# Mutating a minibinder against ribosomal protein uL18

The surface this binder covers on large ribosomal subunit protein uL18 is a set of β-strands, together with the loops and helical stretch beside them. The binder is a 65-residue chain with three helices. All structures and binding outcomes here are computed by a model, and none is measured in the laboratory.

Target sequence: MKITRKAATQRRHRRIRRKVFGTPERPRLAVFRSHRHIYAQVIDDVAQHTLVSASTLDRELREAFKDIGTATREAAAVVGRSVAQRALQAGICQVVFDRGGKLYHGRVQALAEAAREAGLQF

Starting binder: DEEWDEATDEGKEILAADESISVDEKAQAFIKKLRDEYGFDYPEDFLLKFVEAVLVDLEEEEAEQ

Here is the predicted structure of the unmutated complex.
Amino acid sequence: MKITRKAATQRRHRRIRRKVFGTPERPRLAVFRSHRHIYAQVIDDVAQHTLVSASTLDRELREAFKDIGTATREAAAVVGRSVAQRALQAGICQVVFDRGGKLYHGRVQALAEAAREAGLQF
Amino acid sequence: DEEWDEATDEGKEILAADESISVDEKAQAFIKKLRDEYGFDYPEDFLLKFVEAVLVDLEEEEAEQ
């Protein structure tokens, strides 16, 4: 159990974190995962709302997940392509990627790479 | 950093609690805890999506039992 040795130090450091900030011109691409699903949101931090999103819960993507599951690198790539396509359709070409914590390995990395391949710049 | 994992586990306890309050009220309590105790300074719609993610995980875990 890792929490007991560093809990106090981590709590103090949480207040002094640098965070990626999204603007209407370069919104923030935030990615998170649960145990079973992967979520991507393009967020306007000035307006404080989500501009586009995609996830493994999208009905439009259901067929893509049937053979590969929802908690895999392949599923993350599908979500990344979809959120990028939706962003481009909404006129969003450039984003800033939110790289907090352990969000940038494995599935998160696969999502980011697929989003770049679909044409999103970051 | 394991803060998101810790928050997820605590969120499962809050959202799964057998209380007389609605799921919406439980979700707001969870969001307040995320901001106040974990320092998650994200827009409300981001935090609501995280709450939804924890709910979906709970529902799917129960369905597979």

Each mutant is made from the working design, the best so far, and compared with it. At the outset, the model cannot place the binder on the target with confidence.

## 1. F46K

What happens when F46, in the binder's third helix, becomes lysine? The mutant is a poorer predicted binder. A positive charge replaces an aromatic ring, but neither version has a reliable pose, so no contact explains the drop.

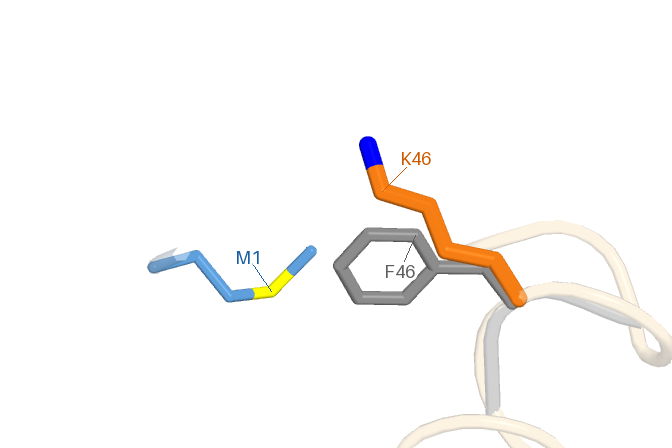
F46K near target M1, with the old binder laid onto the new pose; the old side chain is gray, the new one orange and the target blue. Each close-up shows one of several predicted models, with close polar atoms joined by dashes; the text counts only contacts that most of the models share.

## 2. E6S

How does E6S in the first helix compare? It is about as good a predicted binder as the working design. Shortening the side chain and removing its charge leaves the pose unsettled, and E6 stays.

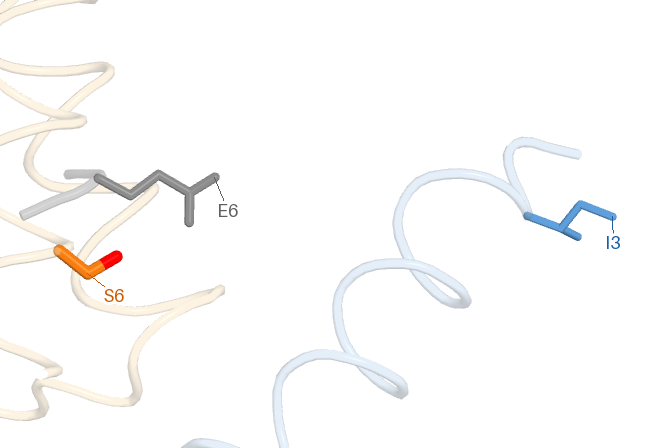
E6S beside target I3.

## 3. E64Q

What does E64Q do near the end of the third helix? It makes a poorer predicted binder. Glutamine keeps the size but not the charge, which may matter against an arginine-rich target, though neither pose is trustworthy.

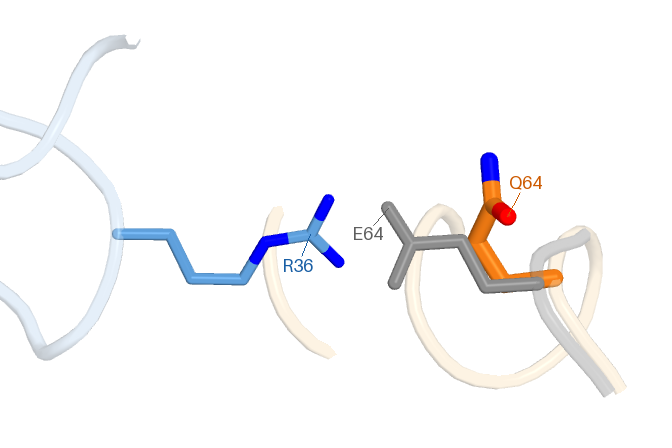
E64Q beside target R36.

## 4. E60L

How does E60L fare, a turn earlier in that helix? This mutant is also a poorer predicted binder. Leucine trades an acid for a hydrocarbon, and with placement still uncertain, no particular contact can be blamed.

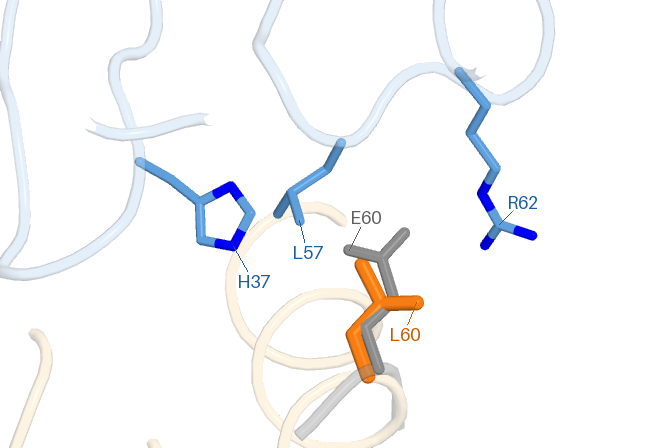
E60L near target H37, L57 and R62, with the old binder laid onto the new pose.

## 5. E64R

What follows from reversing a charge with E64R? The result is a poorer predicted binder, again without a dependable pose. Both replacements of E64 remove its negative charge, suggesting that the acid is useful.

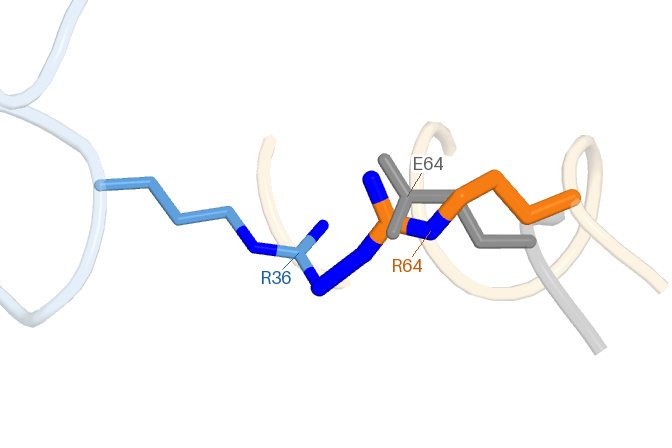
E64R beside target R36.

## 6. E60K

And what of a similar reversal, E60K? It too gives a poorer predicted binder with uncertain placement. Lysine and leucine have little in common, so losing the glutamate is the simplest inference.

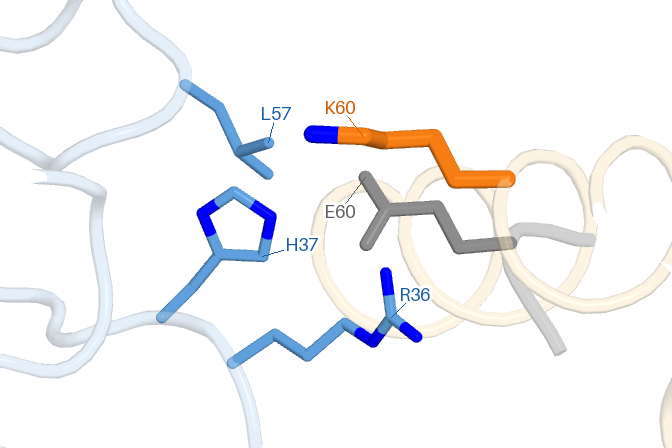
E60K near target R36, H37 and L57.

## 7. F46Y

What is the effect of adding a hydroxyl through F46Y? The mutant is a poorer predicted binder. Both substitutes for F46 add polarity, hinting at a nonpolar role that the unreliable poses cannot confirm. The starting sequence remains the working design.

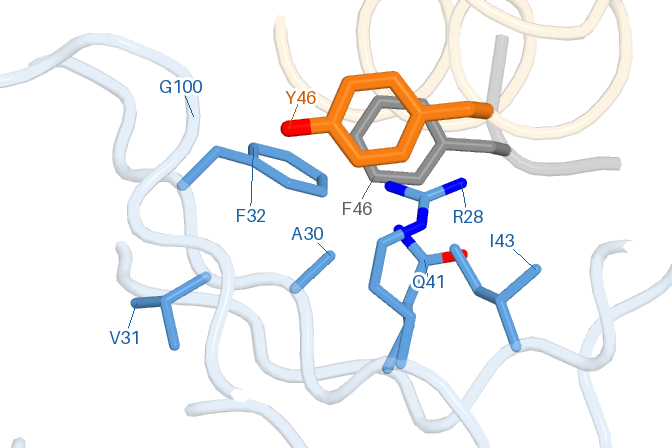
F46Y among target R28, A30, F32, Q41 and I43.

## 8. D24E

What comes of lengthening an acid in the second helix with D24E? This is a better predicted binder and becomes the working design. The model now settles on a pose, yet E24 makes no consistent contact with the target. Glutamate generally suits helices better than aspartate, so the benefit may be indirect.

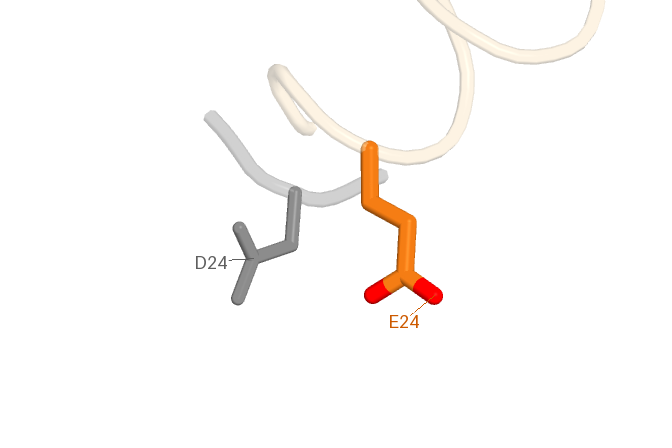
D24E, with no target residue close enough to be drawn.

## 9. D5H

How does D5H in the first helix change things? It yields a better predicted binder and is carried forward. Binder D5 forms a salt bridge with target R33, whereas H5 hydrogen-bonds to that arginine and rests against target H35. Binder A53 also gains contact with target F32. In this setting, the added packing may outweigh the lost charge pair.

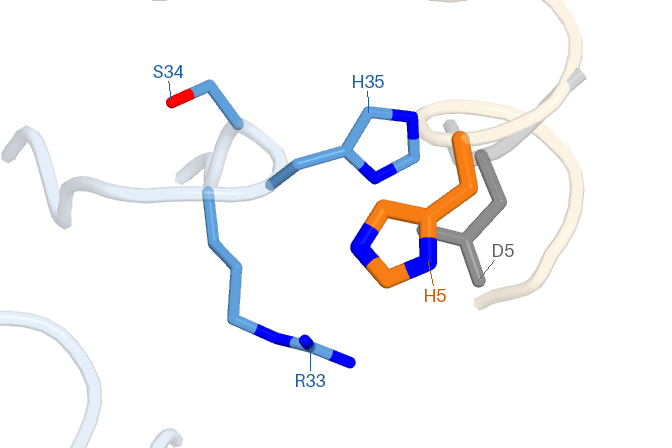
D5H beside target R33, S34 and H35.

## 10. W4Y

What happens with W4Y, next door in the first helix? The mutant is a much poorer predicted binder. Binder W4 lies against target F32, and with tyrosine the pose becomes unreliable. The smaller ring probably cannot replace tryptophan's broad surface, so W4 stays.

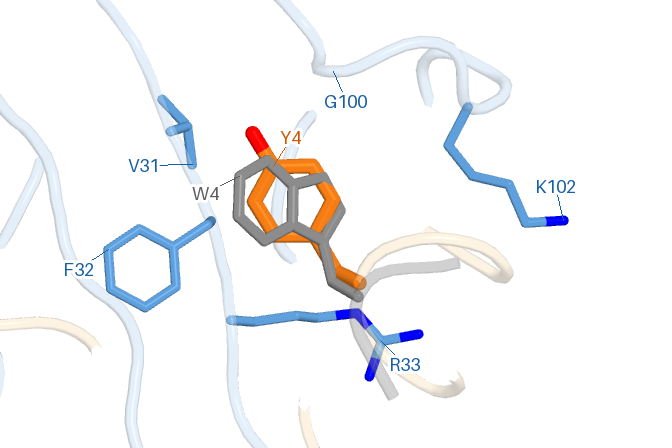
W4Y near target F32, R33, G100 and K102.

## 11. D45W

How does D45W fare at the start of the third helix? It is a much poorer predicted binder and is set aside. Binder D45 sits against target H49 and T50, hydrogen-bonding to both the side chain and backbone of T50. Tryptophan cannot accept those bonds, which may be why this mutant has no settled placement.

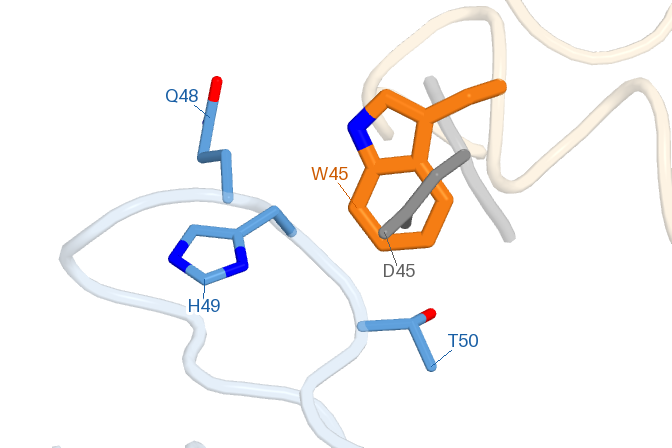
D45W beside target Q48, H49 and T50.

## 12. T8L

What does T8L do in the first helix? It produces a much better predicted binder, the new working design. Binder T8 touches target H35, while L8 lies against target S34. Binder W4 also gains contact with target G100, and binder D41 with target K19. Leucine is larger, more hydrophobic and more helix-friendly than threonine, and may seat the helix more snugly.

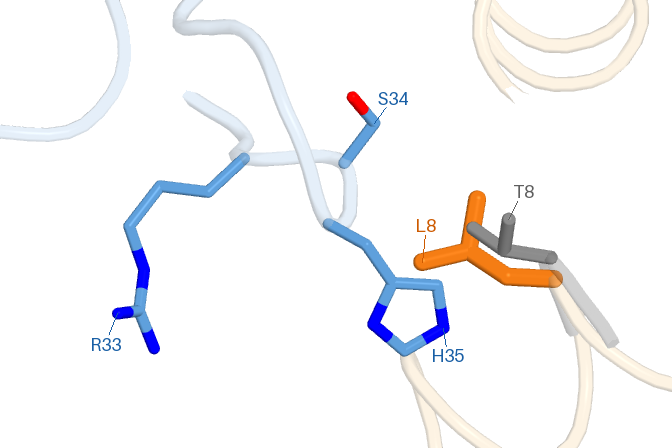
T8L beside target R33, S34 and H35.

## 13. W4Y

With L8 in place, how does W4Y compare? Once again it is a much poorer predicted binder. Binder W4 now nestles against target F32 and G100 and hydrogen-bonds to the G100 backbone, while the tyrosine mutant cannot be placed reliably. The repeat suggests that the indole itself matters, and W4 is retained.

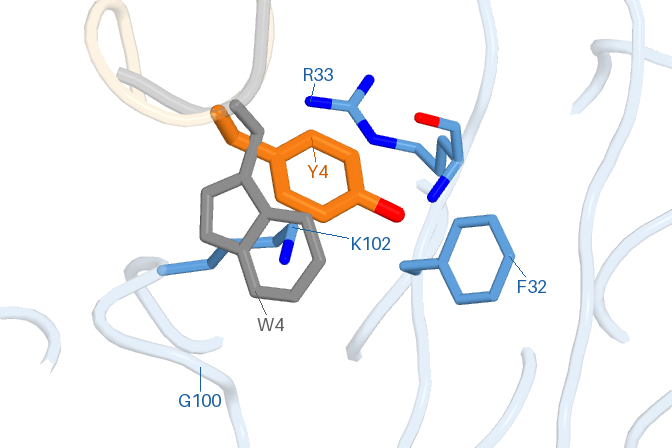
W4Y near target F32, R33, G100 and K102, with the mutant laid onto the earlier design's pose.

## 14. H5D

What does H5D do in the present working design? The mutant is a much poorer predicted binder, so H5 stays. Aspartate recovers the salt bridge to target R33 but gives up histidine's contact with target H35.

Farther away, binder D57 gains a hydrogen bond to the backbone of target R36. However, binder D41 loses its backbone hydrogen bond to target R28, and binder P43 leaves target I43 and H49. These scattered losses may cost more than the new bonds supply.

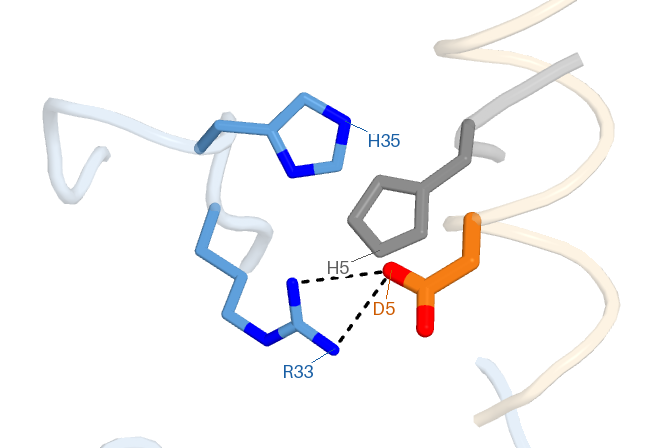
H5D beside target R33 and H35.

## 15. A53N

What is the result of A53N, midway along the third helix? It is a much poorer predicted binder, and A53 stays. The alanine fits against target F32 and Y39, whereas asparagine leaves the pose in doubt. A larger, polar group probably sits badly against these aromatic rings.

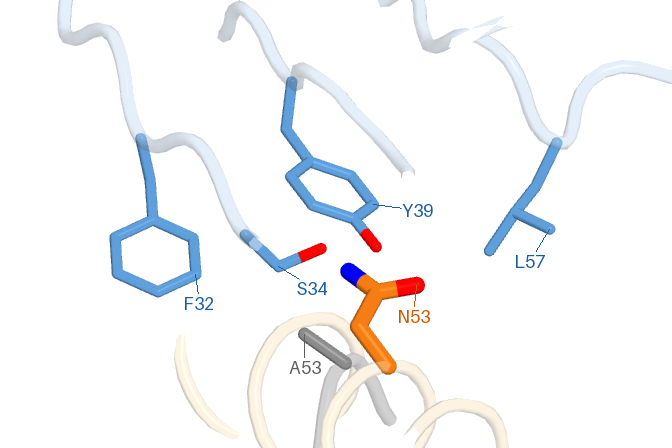
A53N near target F32, S34, Y39 and L57.

## 16. H5D, E19P and D45W

What happens when H5D and D45W are combined with E19P, in the loop after the first helix? The triple mutant is a better predicted binder, and all three mutations enter the working design.

Binder D5 now both pairs with target R33 and keeps the contact with target H35. W45 gives up aspartate's bonds to target T50 and spreads across target I43, Q48 and H49. Neither E19 nor P19 touches the target consistently. Elsewhere, binder L8 adds target H35, and binder W4 moves from target F32 and G100 to target R33, hydrogen-bonding to its backbone.

H5D and D45W each give a much poorer predicted binder when tried singly, though the D45W mutant also lacks L8. Proline might stiffen the loop, or the side chains might suit a shifted fit together, but no single mutation can take the credit.

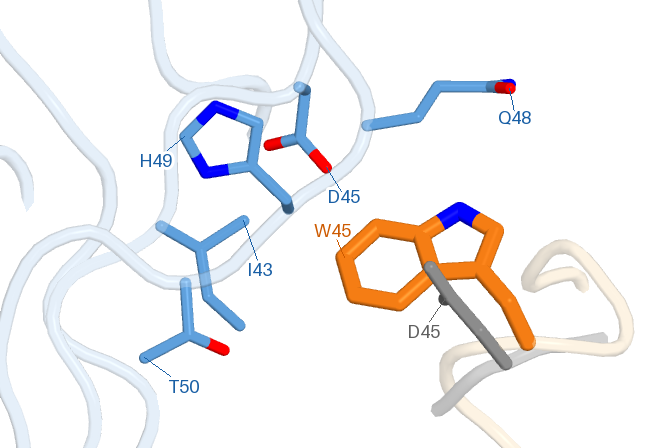
D45W near target I43, D45, Q48, H49 and T50, with the old binder laid onto the new pose.

## 17. W45Y

How does W45Y compare in this setting? It makes a much poorer predicted binder and is dropped. Binder W45 covers target I43, Q48 and H49, but tyrosine gives no dependable pose. This arrangement seems to need the larger ring, even though earlier designs manage with aspartate's hydrogen bonds.

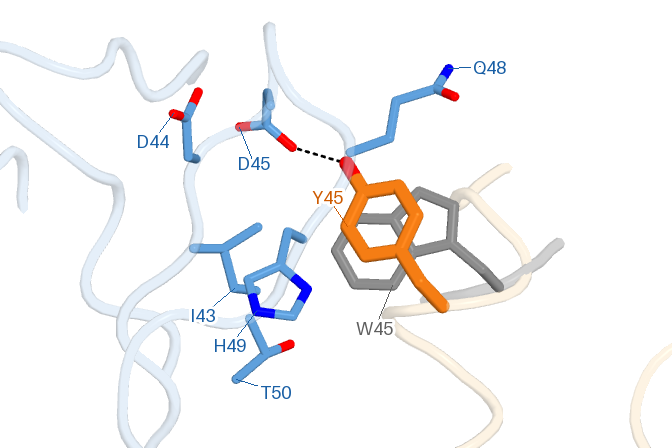
W45Y near target I43, Q48, H49 and T50.

## 18. D36N

What does removing a charge with D36N do in the second helix? The mutant is about an equal predicted binder, and D36 stays. Neither side chain holds a lasting target contact. Binder E3 loses its salt bridge to target R17, with little apparent cost.

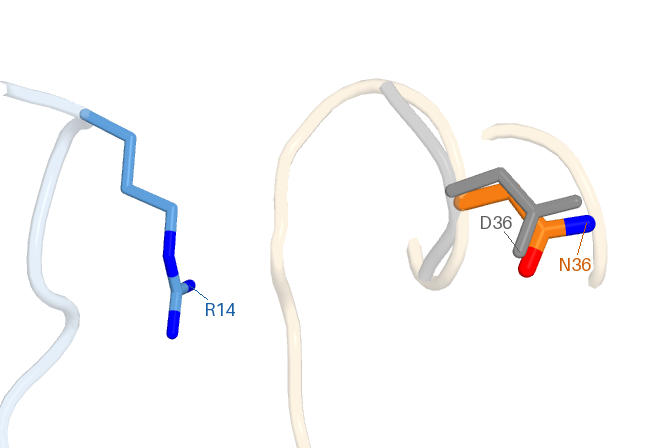
D36N near target R14.

## 19. K49A

What follows from K49A in the third helix? This is a much poorer predicted binder, so K49 stays. The lysine lies along target F32 and Q41 and hydrogen-bonds to target Q41 and T50. Alanine has neither the reach nor the polar tip, which plausibly explains why its pose is uncertain.

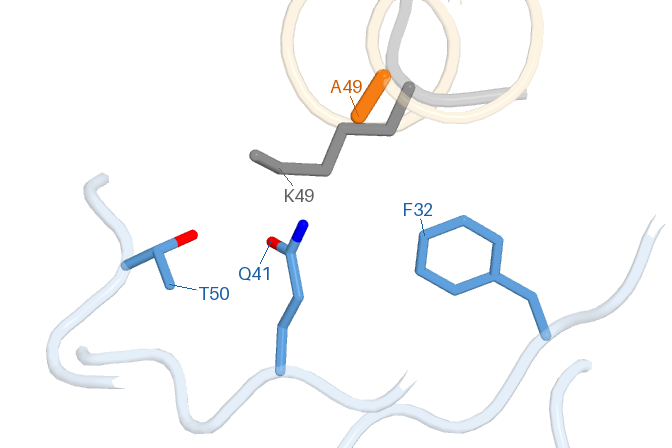
K49A near target F32, Q41 and T50, with the mutant laid onto the earlier design's pose.

## The best design

The best design is mutant 16, a much better predicted binder than the start, with a confidently modelled interface. It carries T8L, E19P, D24E and D45W, while position 5 has returned to aspartate.

Final binder: DEEWDEALDEGKEILAADPSISVEEKAQAFIKKLRDEYGFDYPEWFLLKFVEAVLVDLEEEEAEQ

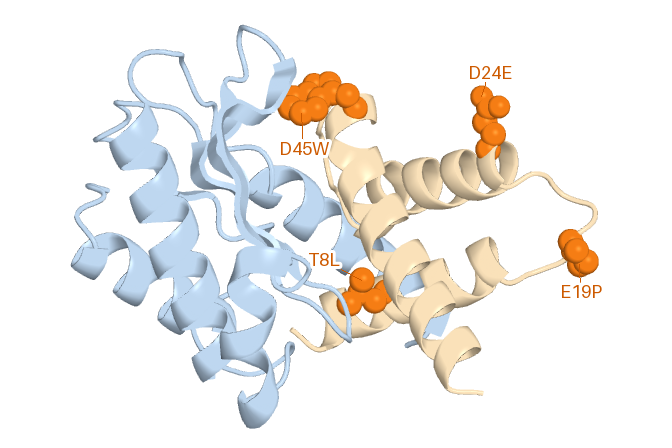
The final complex, with the target pale blue, the binder pale orange and side chains that differ from the start as orange spheres.

## What this target wants

The predictions favor nonpolar packing across the target's strands. Binder F46 covers target R28, A30 and I43, binder F50 meets target F32, and the small binder A53 fits against target Y39. Binder K49 supplies a long chain with a hydrogen-bonding tip for target Q41 and T50.

Beside the target's R33–H35 stretch, they favor tryptophan at binder position 4 and leucine at 8. Positions 5 and 45 depend on context: histidine and aspartate serve earlier designs, while aspartate and tryptophan prevail when introduced together with P19.

Acids line the edges of the modelled interface. Binder D5 pairs with target R33, binder E10 with target K6, and binder E60 and E64 with target R36, whose backbone also bonds to binder D57. In the loop before the third helix, binder F40 and Y42 rest on target R17 and R28 respectively, though neither is tested by mutation.

The predictions argue against shrinking either tryptophan to tyrosine, truncating K49 or putting asparagine at 53. On weaker evidence, from designs without a reliable pose, they also disfavor added polarity at 46 and removal of the acids at 60 and 64.